# Substitutions in an antibody Fv against an Acinetobacter monooxygenase

A glutamine on a helix of the target, an antibiotic biosynthesis monooxygenase from Acinetobacter, meets both chains of the starting antibody Fv, offering its amide for hydrogen bonds and its flank for packing. Every structure and binding outcome described here is computed rather than measured.

Target sequence: MLTVIAEIICHSEQDFKAVLDSFNNIREQVLQEPGCHLYDVHIDHPAVESALQTKVPFSIMMYEKWESMQHLETHMHSVNMQQHAQATEGAVAHVQIRILEAQ

Starting Fv: VH: QVQLQQSGPRLVRPSQTLSLTCAISGDSAPNTIIPWSWIRQSPSRGLEWLGRTFLAETPLNYYAVSVKSRITVNPDTSRNQFTLQLNSVTPEDTALYYCAREEYDEDTGISRFYWGQGTLVTVSS VL: QSALTQPASVSGSPGQSITISCTGTSSDPGRYLFLSWYQQHPDKAPKVLLYDLSKRPSGVSSRFSGSKSGNTASLTISGLQAEDQADYHCSSVTYDMKLVFGGGTKLTVL

A model of the two together, with the target as the first chain:
Amino acid sequence: MLTVIAEIICHSEQDFKAVLDSFNNIREQVLQEPGCHLYDVHIDHPAVESALQTKVPFSIMMYEKWESMQHLETHMHSVNMQQHAQATEGAVAHVQIRILEAQ
Amino acid sequence: QVQLQQSGPRLVRPSQTLSLTCAISGDSAPNTIIPWSWIRQSPSRGLEWLGRTFLAETPLNYYAVSVKSRITVNPDTSRNQFTLQLNSVTPEDTALYYCAREEYDEDTGISRFYWGQGTLVTVSS
Amino acid sequence: QSALTQPASVSGSPGQSITISCTGTSSDPGRYLFLSWYQQHPDKAPKVLLYDLSKRPSGVSSRFSGSKSGNTASLTISGLQAEDQADYHCSSVTYDMKLVFGGGTKLTVL
Repeated sequence: MLTVIAEIICHSEQDFKAVLDSFNNIREQVLQEPGCHLYDVHIDHPAVESALQTKVPFSIMMYEKWESMQHLETHMHSVNMQQHAQATEGAVAHVQIRILEAQ
Repeated sequence: QVQLQQSGPRLVRPSQTLSLTCAISGDSAPNTIIPWSWIRQSPSRGLEWLGRTFLAETPLNYYAVSVKSRITVNPDTSRNQFTLQLNSVTPEDTALYYCAREEYDEDTGISRFYWGQGTLVTVSS
Repeated sequence: QSALTQPASVSGSPGQSITISCTGTSSDPGRYLFLSWYQQHPDKAPKVLLYDLSKRPSGVSSRFSGSKSGNTASLTISGLQAEDQADYHCSSVTYDMKLVFGGGTKLTVL
């Protein structure tokens, strides 16, 4: 079981809304892909005002669980991800993906 | 074992449409989730990906930015083939054109490209 | 301008190890998701040597190995043989699902 954390930072508020909408639009379909156990879309909490919070403008954090690296690689080549890529073409300024093992 | 057989004209005049067909054989598995690509190779630009399609009931096409205003990929699932059309060609479109299968092997995790034999297309007057 | 930068040529003697580099032009660490290496002999289509950075397909010699440091991937060919003389291409699937290629590297075996 892999935990995947993906940070996606967009160029503008308009791009952020497009990427967020696209992730939400494909989520149910991605959950039906082989080996997908979790596919959750996160943004900075809108009501938290704390020095503990580091906020990143126009950012989305994906929290995912995949059964294996093979399942994750299949997902990254899938129709769902192609639909996402087409809907969000040019919108993503920065992406960082971490593949983690639960301890 | 997948085989890709390419066909189409090898000489095209500037401003006309380049049209190539890729026929797929030797694949007994359903092809609804398998992406297929066109790639070209020239001395000046090397290998260049042009676009991808999924050969499904409702095909999903995705094109490289450099050609997306001029390119169309037309899948034909009934004949297990797909056709590249590149409009308004110039001599800069002279290249060796390949069709390729972007297969990910679910059992072993091997990402593979099955390449066609290549078709050298010359664009000249 | 290629999205992946490779040296134009490298050379080595039989039995030596050589390394071919492939560097992404984007500084974004997550932009280049899956890296592959292809070998291409004259007048032939490219053949996959490595996929997902370092994984070898069945039938590819263990003399071919892959690694990554920062935004630079490396193909290492150990025990260099005359048959290794070919063009070598790196490629990646980007986060926006585009397939990009390096400019290619001509390996000469002296």

Numbering runs sequentially along each chain. Antibody residues are marked VH or VL, and unmarked residues belong to the target.

The glutamine is Gln82. At the start, CDR-H2 gathers around it, CDR-H3 reaches the helical stretch from Gln70 to Thr74, and CDR-L1 follows the strand bearing His94 and Val95. CDR-L3 spans helix and strand. Each candidate is made from the working design, the best one so far.

## VL Gly30His + VL Lys98Tyr

Relative to the starting design, VL Gly30His + VL Lys98Tyr greatly weakens the predicted association. VL Gly30 in CDR-L1 makes a backbone-to-backbone hydrogen bond with Val95, and VL Lys98 in CDR-L3 forms a salt bridge with Glu89. Histidine may restrict the loop, and tyrosine removes the charge, but the candidate cannot be placed reliably, so neither explanation can be checked. Both are dropped.

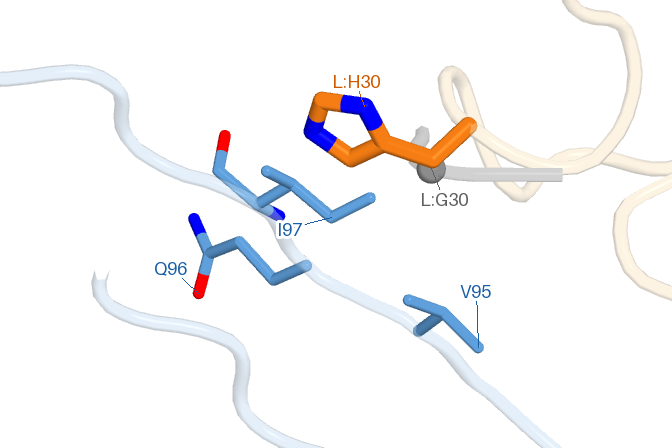
VL Gly30His near Val95, Gln96 and Ile97, with the old side chain gray, the new one orange and target residues blue. The close-ups each come from a single predicted structure, whose polar contacts are dashed; the text counts only contacts that most of the models share.

## VL Pro29Ser + VL Asp96Asn

Following VL Pro29Ser + VL Asp96Asn, the complex is predicted to be far less stable. In the working design, VL Pro29 rests against His94, while VL Asp96 in CDR-L3 only grazes Ala85. Serine could loosen CDR-L1, although with paired changes and no trustworthy pose the cause stays open. Neither is kept.

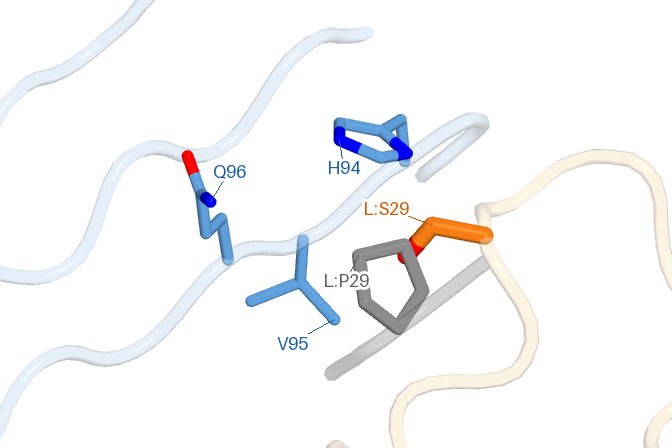
VL Pro29Ser beside target His94, Val95 and Gln96.

## VL Arg31Leu + VL Lys98Asn

With VL Arg31Leu + VL Lys98Asn in place, predicted engagement is much worse, and the pair is discarded. Leucine's side chain cannot reproduce the hydrogen bond from VL Arg31 to the Val92 backbone, and asparagine cannot form a salt bridge with Glu89. Either loss might matter, but the new contacts are too uncertain to read.

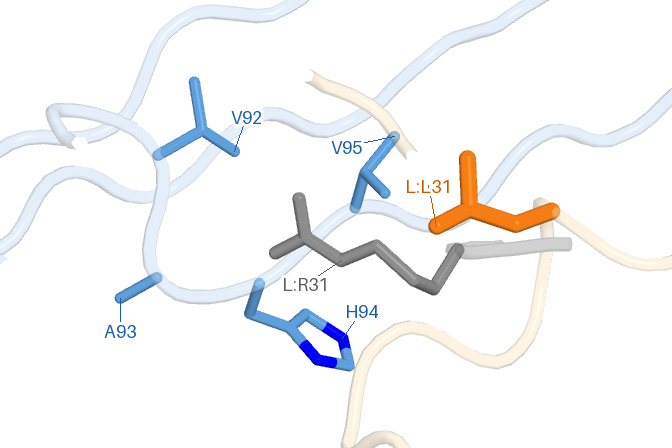
VL Arg31Leu laid onto the earlier design's pose, with target Val92 through Val95.

## VH Asn61Leu + VL Asp28Phe

Versus the working design, VH Asn61Leu + VL Asp28Phe is expected to bind far worse. VH Asn61 in CDR-H2 bonds to Gln86 through its backbone, which leucine could in principle preserve. VL Asp28 hydrogen-bonds to His94 and the Val95 backbone, a role a phenyl ring cannot fill. No dependable pose emerges to separate the effects, and both are dropped.

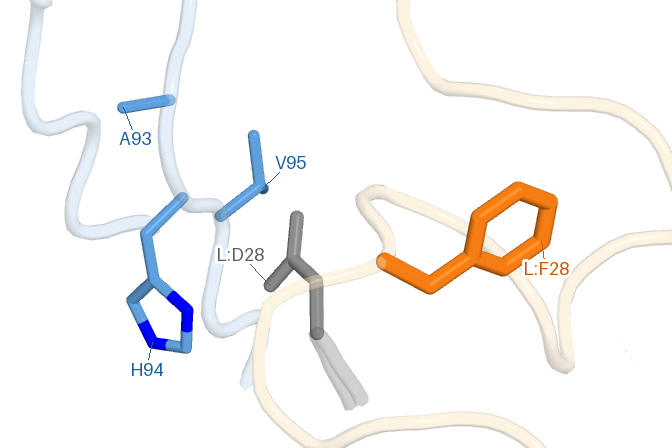
VL Asp28Phe beside target Ala93, His94 and Val95.

## VL Pro29Val

VL Pro29Val alone sharply weakens the predicted association and is set aside. Proline's packing against His94 gives way to a complex with no reliable arrangement. Valine is similarly small and nonpolar, which suggests that in this background the loop depends on proline's ring and its constrained backbone.

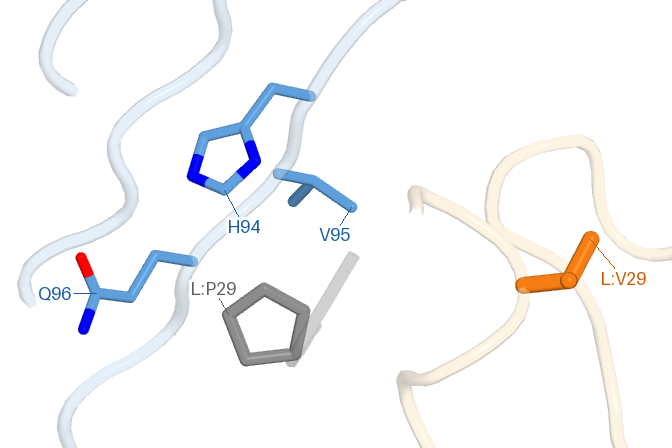
VL Pro29Val laid onto the earlier design's pose, with target His94, Val95 and Gln96.

## VH Tyr104Arg + VL Asp28Trp

Following VH Tyr104Arg + VL Asp28Trp, the modelled complex is far less stable. VH Tyr104 in CDR-H3 lies against Glu73 and Thr74. Arginine might complement the glutamate but gives up the aromatic ring, while tryptophan replaces the strand-binding carboxylate of VL Asp28 with bulk. Their placement is unresolved, and the starting design stays.

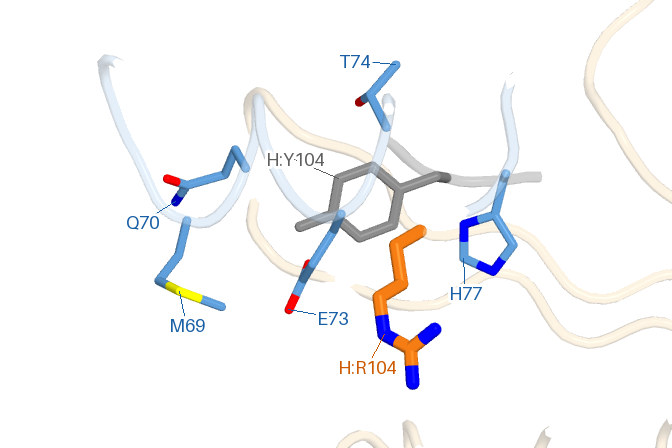
VH Tyr104Arg among target Met69, Gln70, Glu73, Thr74 and His77.

## VH Trp36Asp + VL Pro29Val

With VH Trp36Asp + VL Pro29Val in place, the target is predicted to be engaged better, and this becomes the working design. VH position 36, in CDR-H1, has no consistent target contact before or after, and VL Val29 only brushes His94 and Val95. The hydrogen bonds from VL Gly30 and VL Arg31 to the target backbone disappear, while VH Tyr62 gains bonds to Gln82 and VL Tyr95 to His84.

Since the valine alone fares badly, VH Trp36Asp makes the difference in its presence, perhaps by changing how the loops settle. Its effect without the valine is untested.

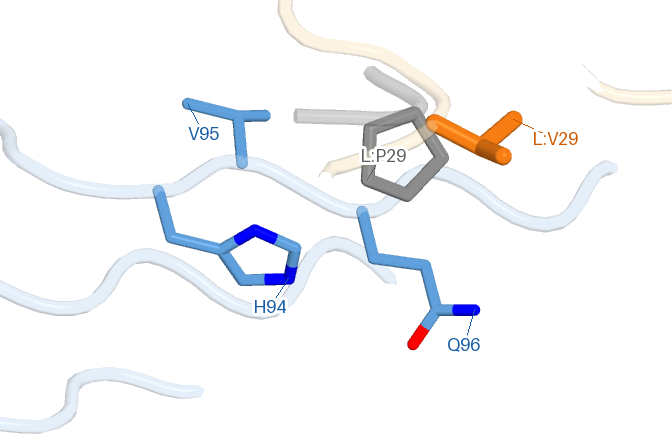
VL Pro29Val next to target His94, Val95 and Gln96.

## VH Gly109Leu + VL Asp96Gly

Versus the new working design, VH Gly109Leu + VL Asp96Gly is predicted to bind worse and is not kept. Leucine turns a marginal CDR-H3 contact with Gln70 into packing, but hydrogen bonds from VH Tyr104 to Thr74's backbone and from VH Asp107 to Gln70 are lost. VL Asp96 by now bonds to the Gly90 backbone, whereas glycine merely skims Ala85. The polar losses plausibly outweigh the added packing.

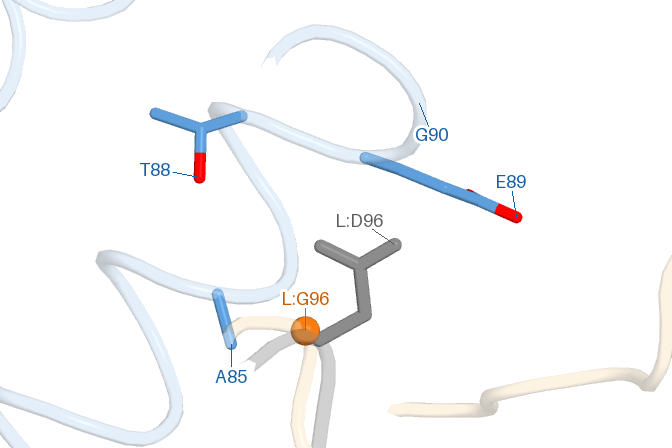
VL Asp96Gly near target Ala85, Thr88, Glu89 and Gly90.

## VL Asp96Tyr

VL Asp96Tyr strengthens the predicted association and is carried forward. Where aspartate bonds to the Gly90 backbone, tyrosine lies along Thr88, Glu89, Gly90 and Val92 and hydrogen-bonds to the backbones of Gly90, Ala91 and Val92. Where a helix ends in a loop, backbone groups are often left free, which probably suits a broad ring with a hydroxyl tip. Removing a negative charge near Glu89 may also help.

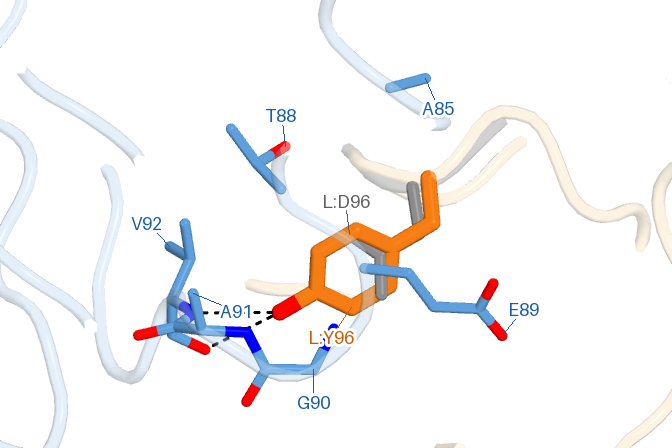
VL Asp96Tyr with target Ala85 and Thr88 through Val92.

## VH Tyr104Thr + VL Asp28Ser

Following VH Tyr104Thr + VL Asp28Ser, the computed complex is much less stable, so both are dropped. VH Tyr104 packs against Glu73, Thr74 and His77 and hydrogen-bonds to Thr74; threonine, probably too short, holds none of these. VL Asp28 no longer has a steady contact, and serine only grazes the strand. Packing of VH Leu60 on Gln86 and VL Tyr96 on Val92 also goes. The missing ring is the likelier cause, though it is not isolated.

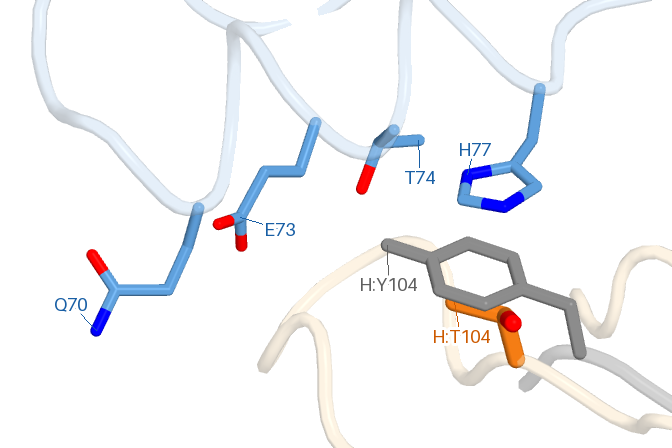
VH Tyr104Thr beside target Gln70, Glu73, Thr74 and His77.

## VH Pro35Gln + VL Asp28Gln

With VH Pro35Gln + VL Asp28Gln in place, predicted engagement improves, and both join the working design. VH Gln35 in CDR-H1 lightly touches His77 and Gln82, where proline has no lasting contact. VL position 28 makes no steady contact with either side chain. These contacts do not explain the gain.

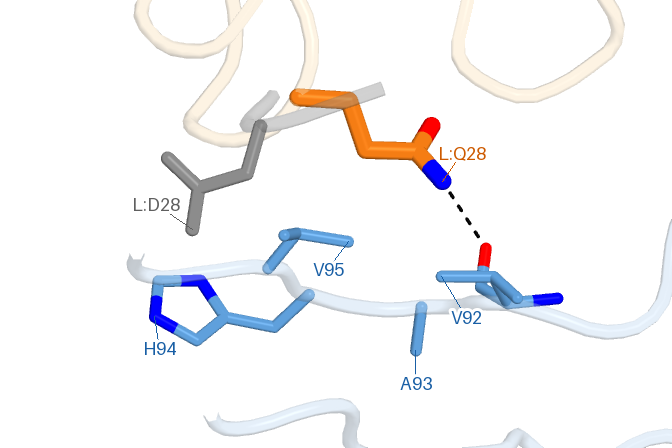
VL Asp28Gln with target Val92, Ala93, His94 and Val95.

## VH Phe54Ala + VH Tyr104Pro

Versus the working design, VH Phe54Ala + VH Tyr104Pro is expected to bind far worse. VH Phe54 in CDR-H2 covers Val79 and Gln82, while alanine scarcely reaches Gln82. Proline forfeits the tyrosine's hold on Thr74 and His77, and VH Ile33 also leaves His77. Removing both rings probably strips too much packing from the helical face, and the pair is rejected.

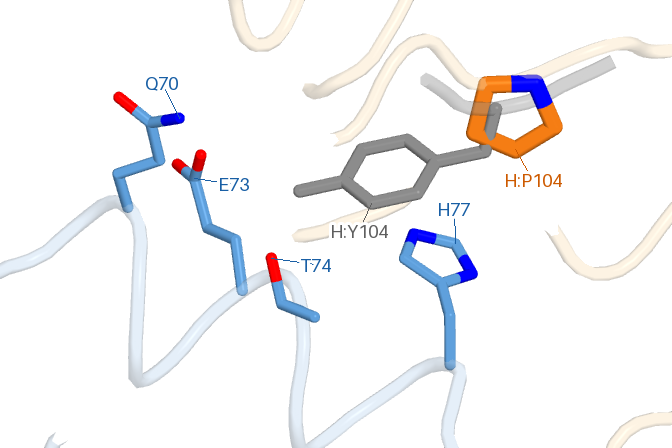
VH Tyr104Pro near target Gln70, Glu73, Thr74 and His77.

## VL Met97Leu

VL Met97Leu leaves the predicted association about the same. This CDR-L3 methionine sits against Met81 and Ala85; leucine keeps Ala85 and trades Met81 for Gln82, while VL Leu33 loses its packing on Met76. A nonpolar side chain of similar size seems tolerated, but without a gain the methionine stays.

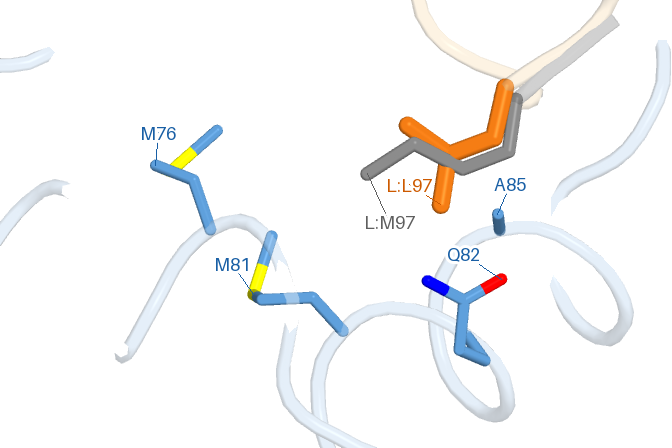
VL Met97Leu among target Met76, Met81, Gln82 and Ala85.

## VL Leu33Ile + VL Met97Phe

Following VL Leu33Ile + VL Met97Phe, the modelled complex is less stable, and neither is retained. Isoleucine in CDR-L1 still meets Met76, and phenylalanine adds Gln82 to the Met81 and Ala85 contacts, so lost contacts do not account for the result. A rigid ring or a beta-branched side chain may simply fit less comfortably.

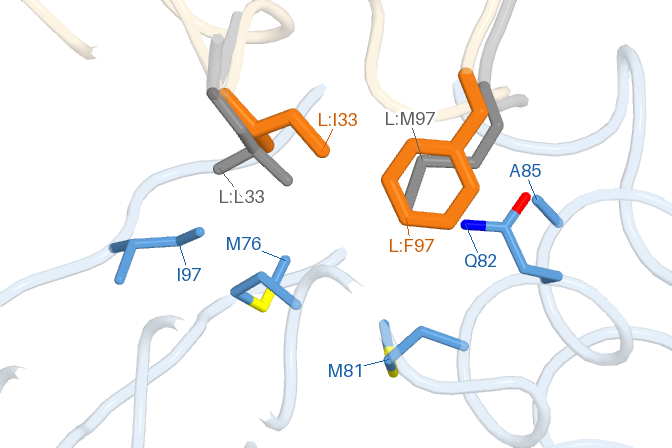
VL Leu33Ile + VL Met97Phe with target Met76, Met81, Gln82, Ala85 and Ile97.

## VL Ser27Ala + VL Tyr95Ile

With VL Ser27Ala + VL Tyr95Ile in place, predicted engagement is worse, and the working design stands. VL Ser27 skims Ala93 and His94, and alanine skims only Ala93. In CDR-L3, isoleucine preserves the packing of VL Tyr95 against Val92 and Val95 but loses both its packing and its hydrogen bond with His84. That loss is the more plausible cause, although the pair is only tested together.

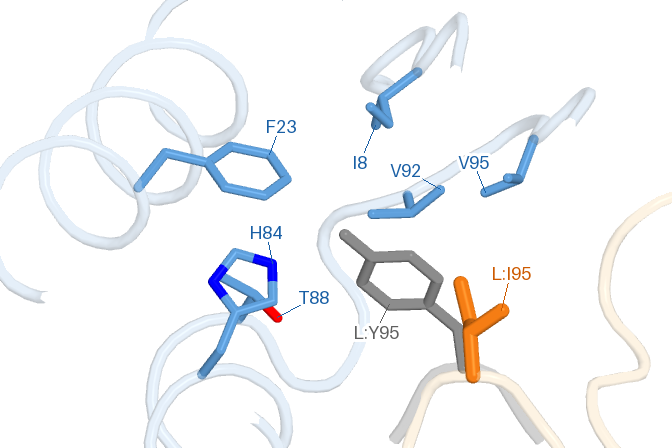
VL Tyr95Ile among target Ile8, Phe23, His84, Thr88, Val92 and Val95.

## The resulting design

The best design carries VH Pro35Gln + VH Trp36Asp + VL Asp28Gln + VL Pro29Val + VL Asp96Tyr. It is predicted to bind far better than the start, with a confidently modelled interface.

Final Fv: VH: QVQLQQSGPRLVRPSQTLSLTCAISGDSAPNTIIQDSWIRQSPSRGLEWLGRTFLAETPLNYYAVSVKSRITVNPDTSRNQFTLQLNSVTPEDTALYYCAREEYDEDTGISRFYWGQGTLVTVSS VL: QSALTQPASVSGSPGQSITISCTGTSSQVGRYLFLSWYQQHPDKAPKVLLYDLSKRPSGVSSRFSGSKSGNTASLTISGLQAEDQADYHCSSVTYYMKLVFGGGTKLTVL

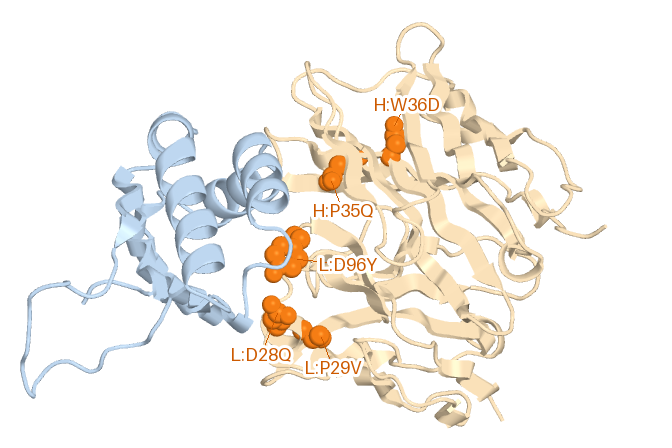
The whole final complex, with the target pale blue, the binder pale orange and side chains that differ from the start as orange spheres.

## What this target wants from a binder

The predictions favor tyrosines that both pack and hydrogen-bond. The clearest case is VL Tyr96 along Thr88 to Val92. Paired substitutions also support VH Tyr104 at Thr74 and His77, and VL Tyr95 at His84. Around Gln82, the model places the aromatic and nonpolar side chains of VH Phe54, VH Leu60 and VH Tyr62.

Medium-sized nonpolar residues appear to suit the target's methionines: VL Leu33 at Met76, and methionine or leucine at VL position 97 near Met81 and Ala85. VL Lys55 and VL Lys98 supply positive partners for Glu73 and Glu89, though neither is tested alone.

The predictions argue against shrinking the interface aromatics, removing the charge at VL position 98, or putting bulky rings at VL positions 28 and 30, all on evidence from pairs. They also favor judging CDR-H1 and CDR-L1 together, since a residue with no steady target contact can change how a substitution on the other chain fares.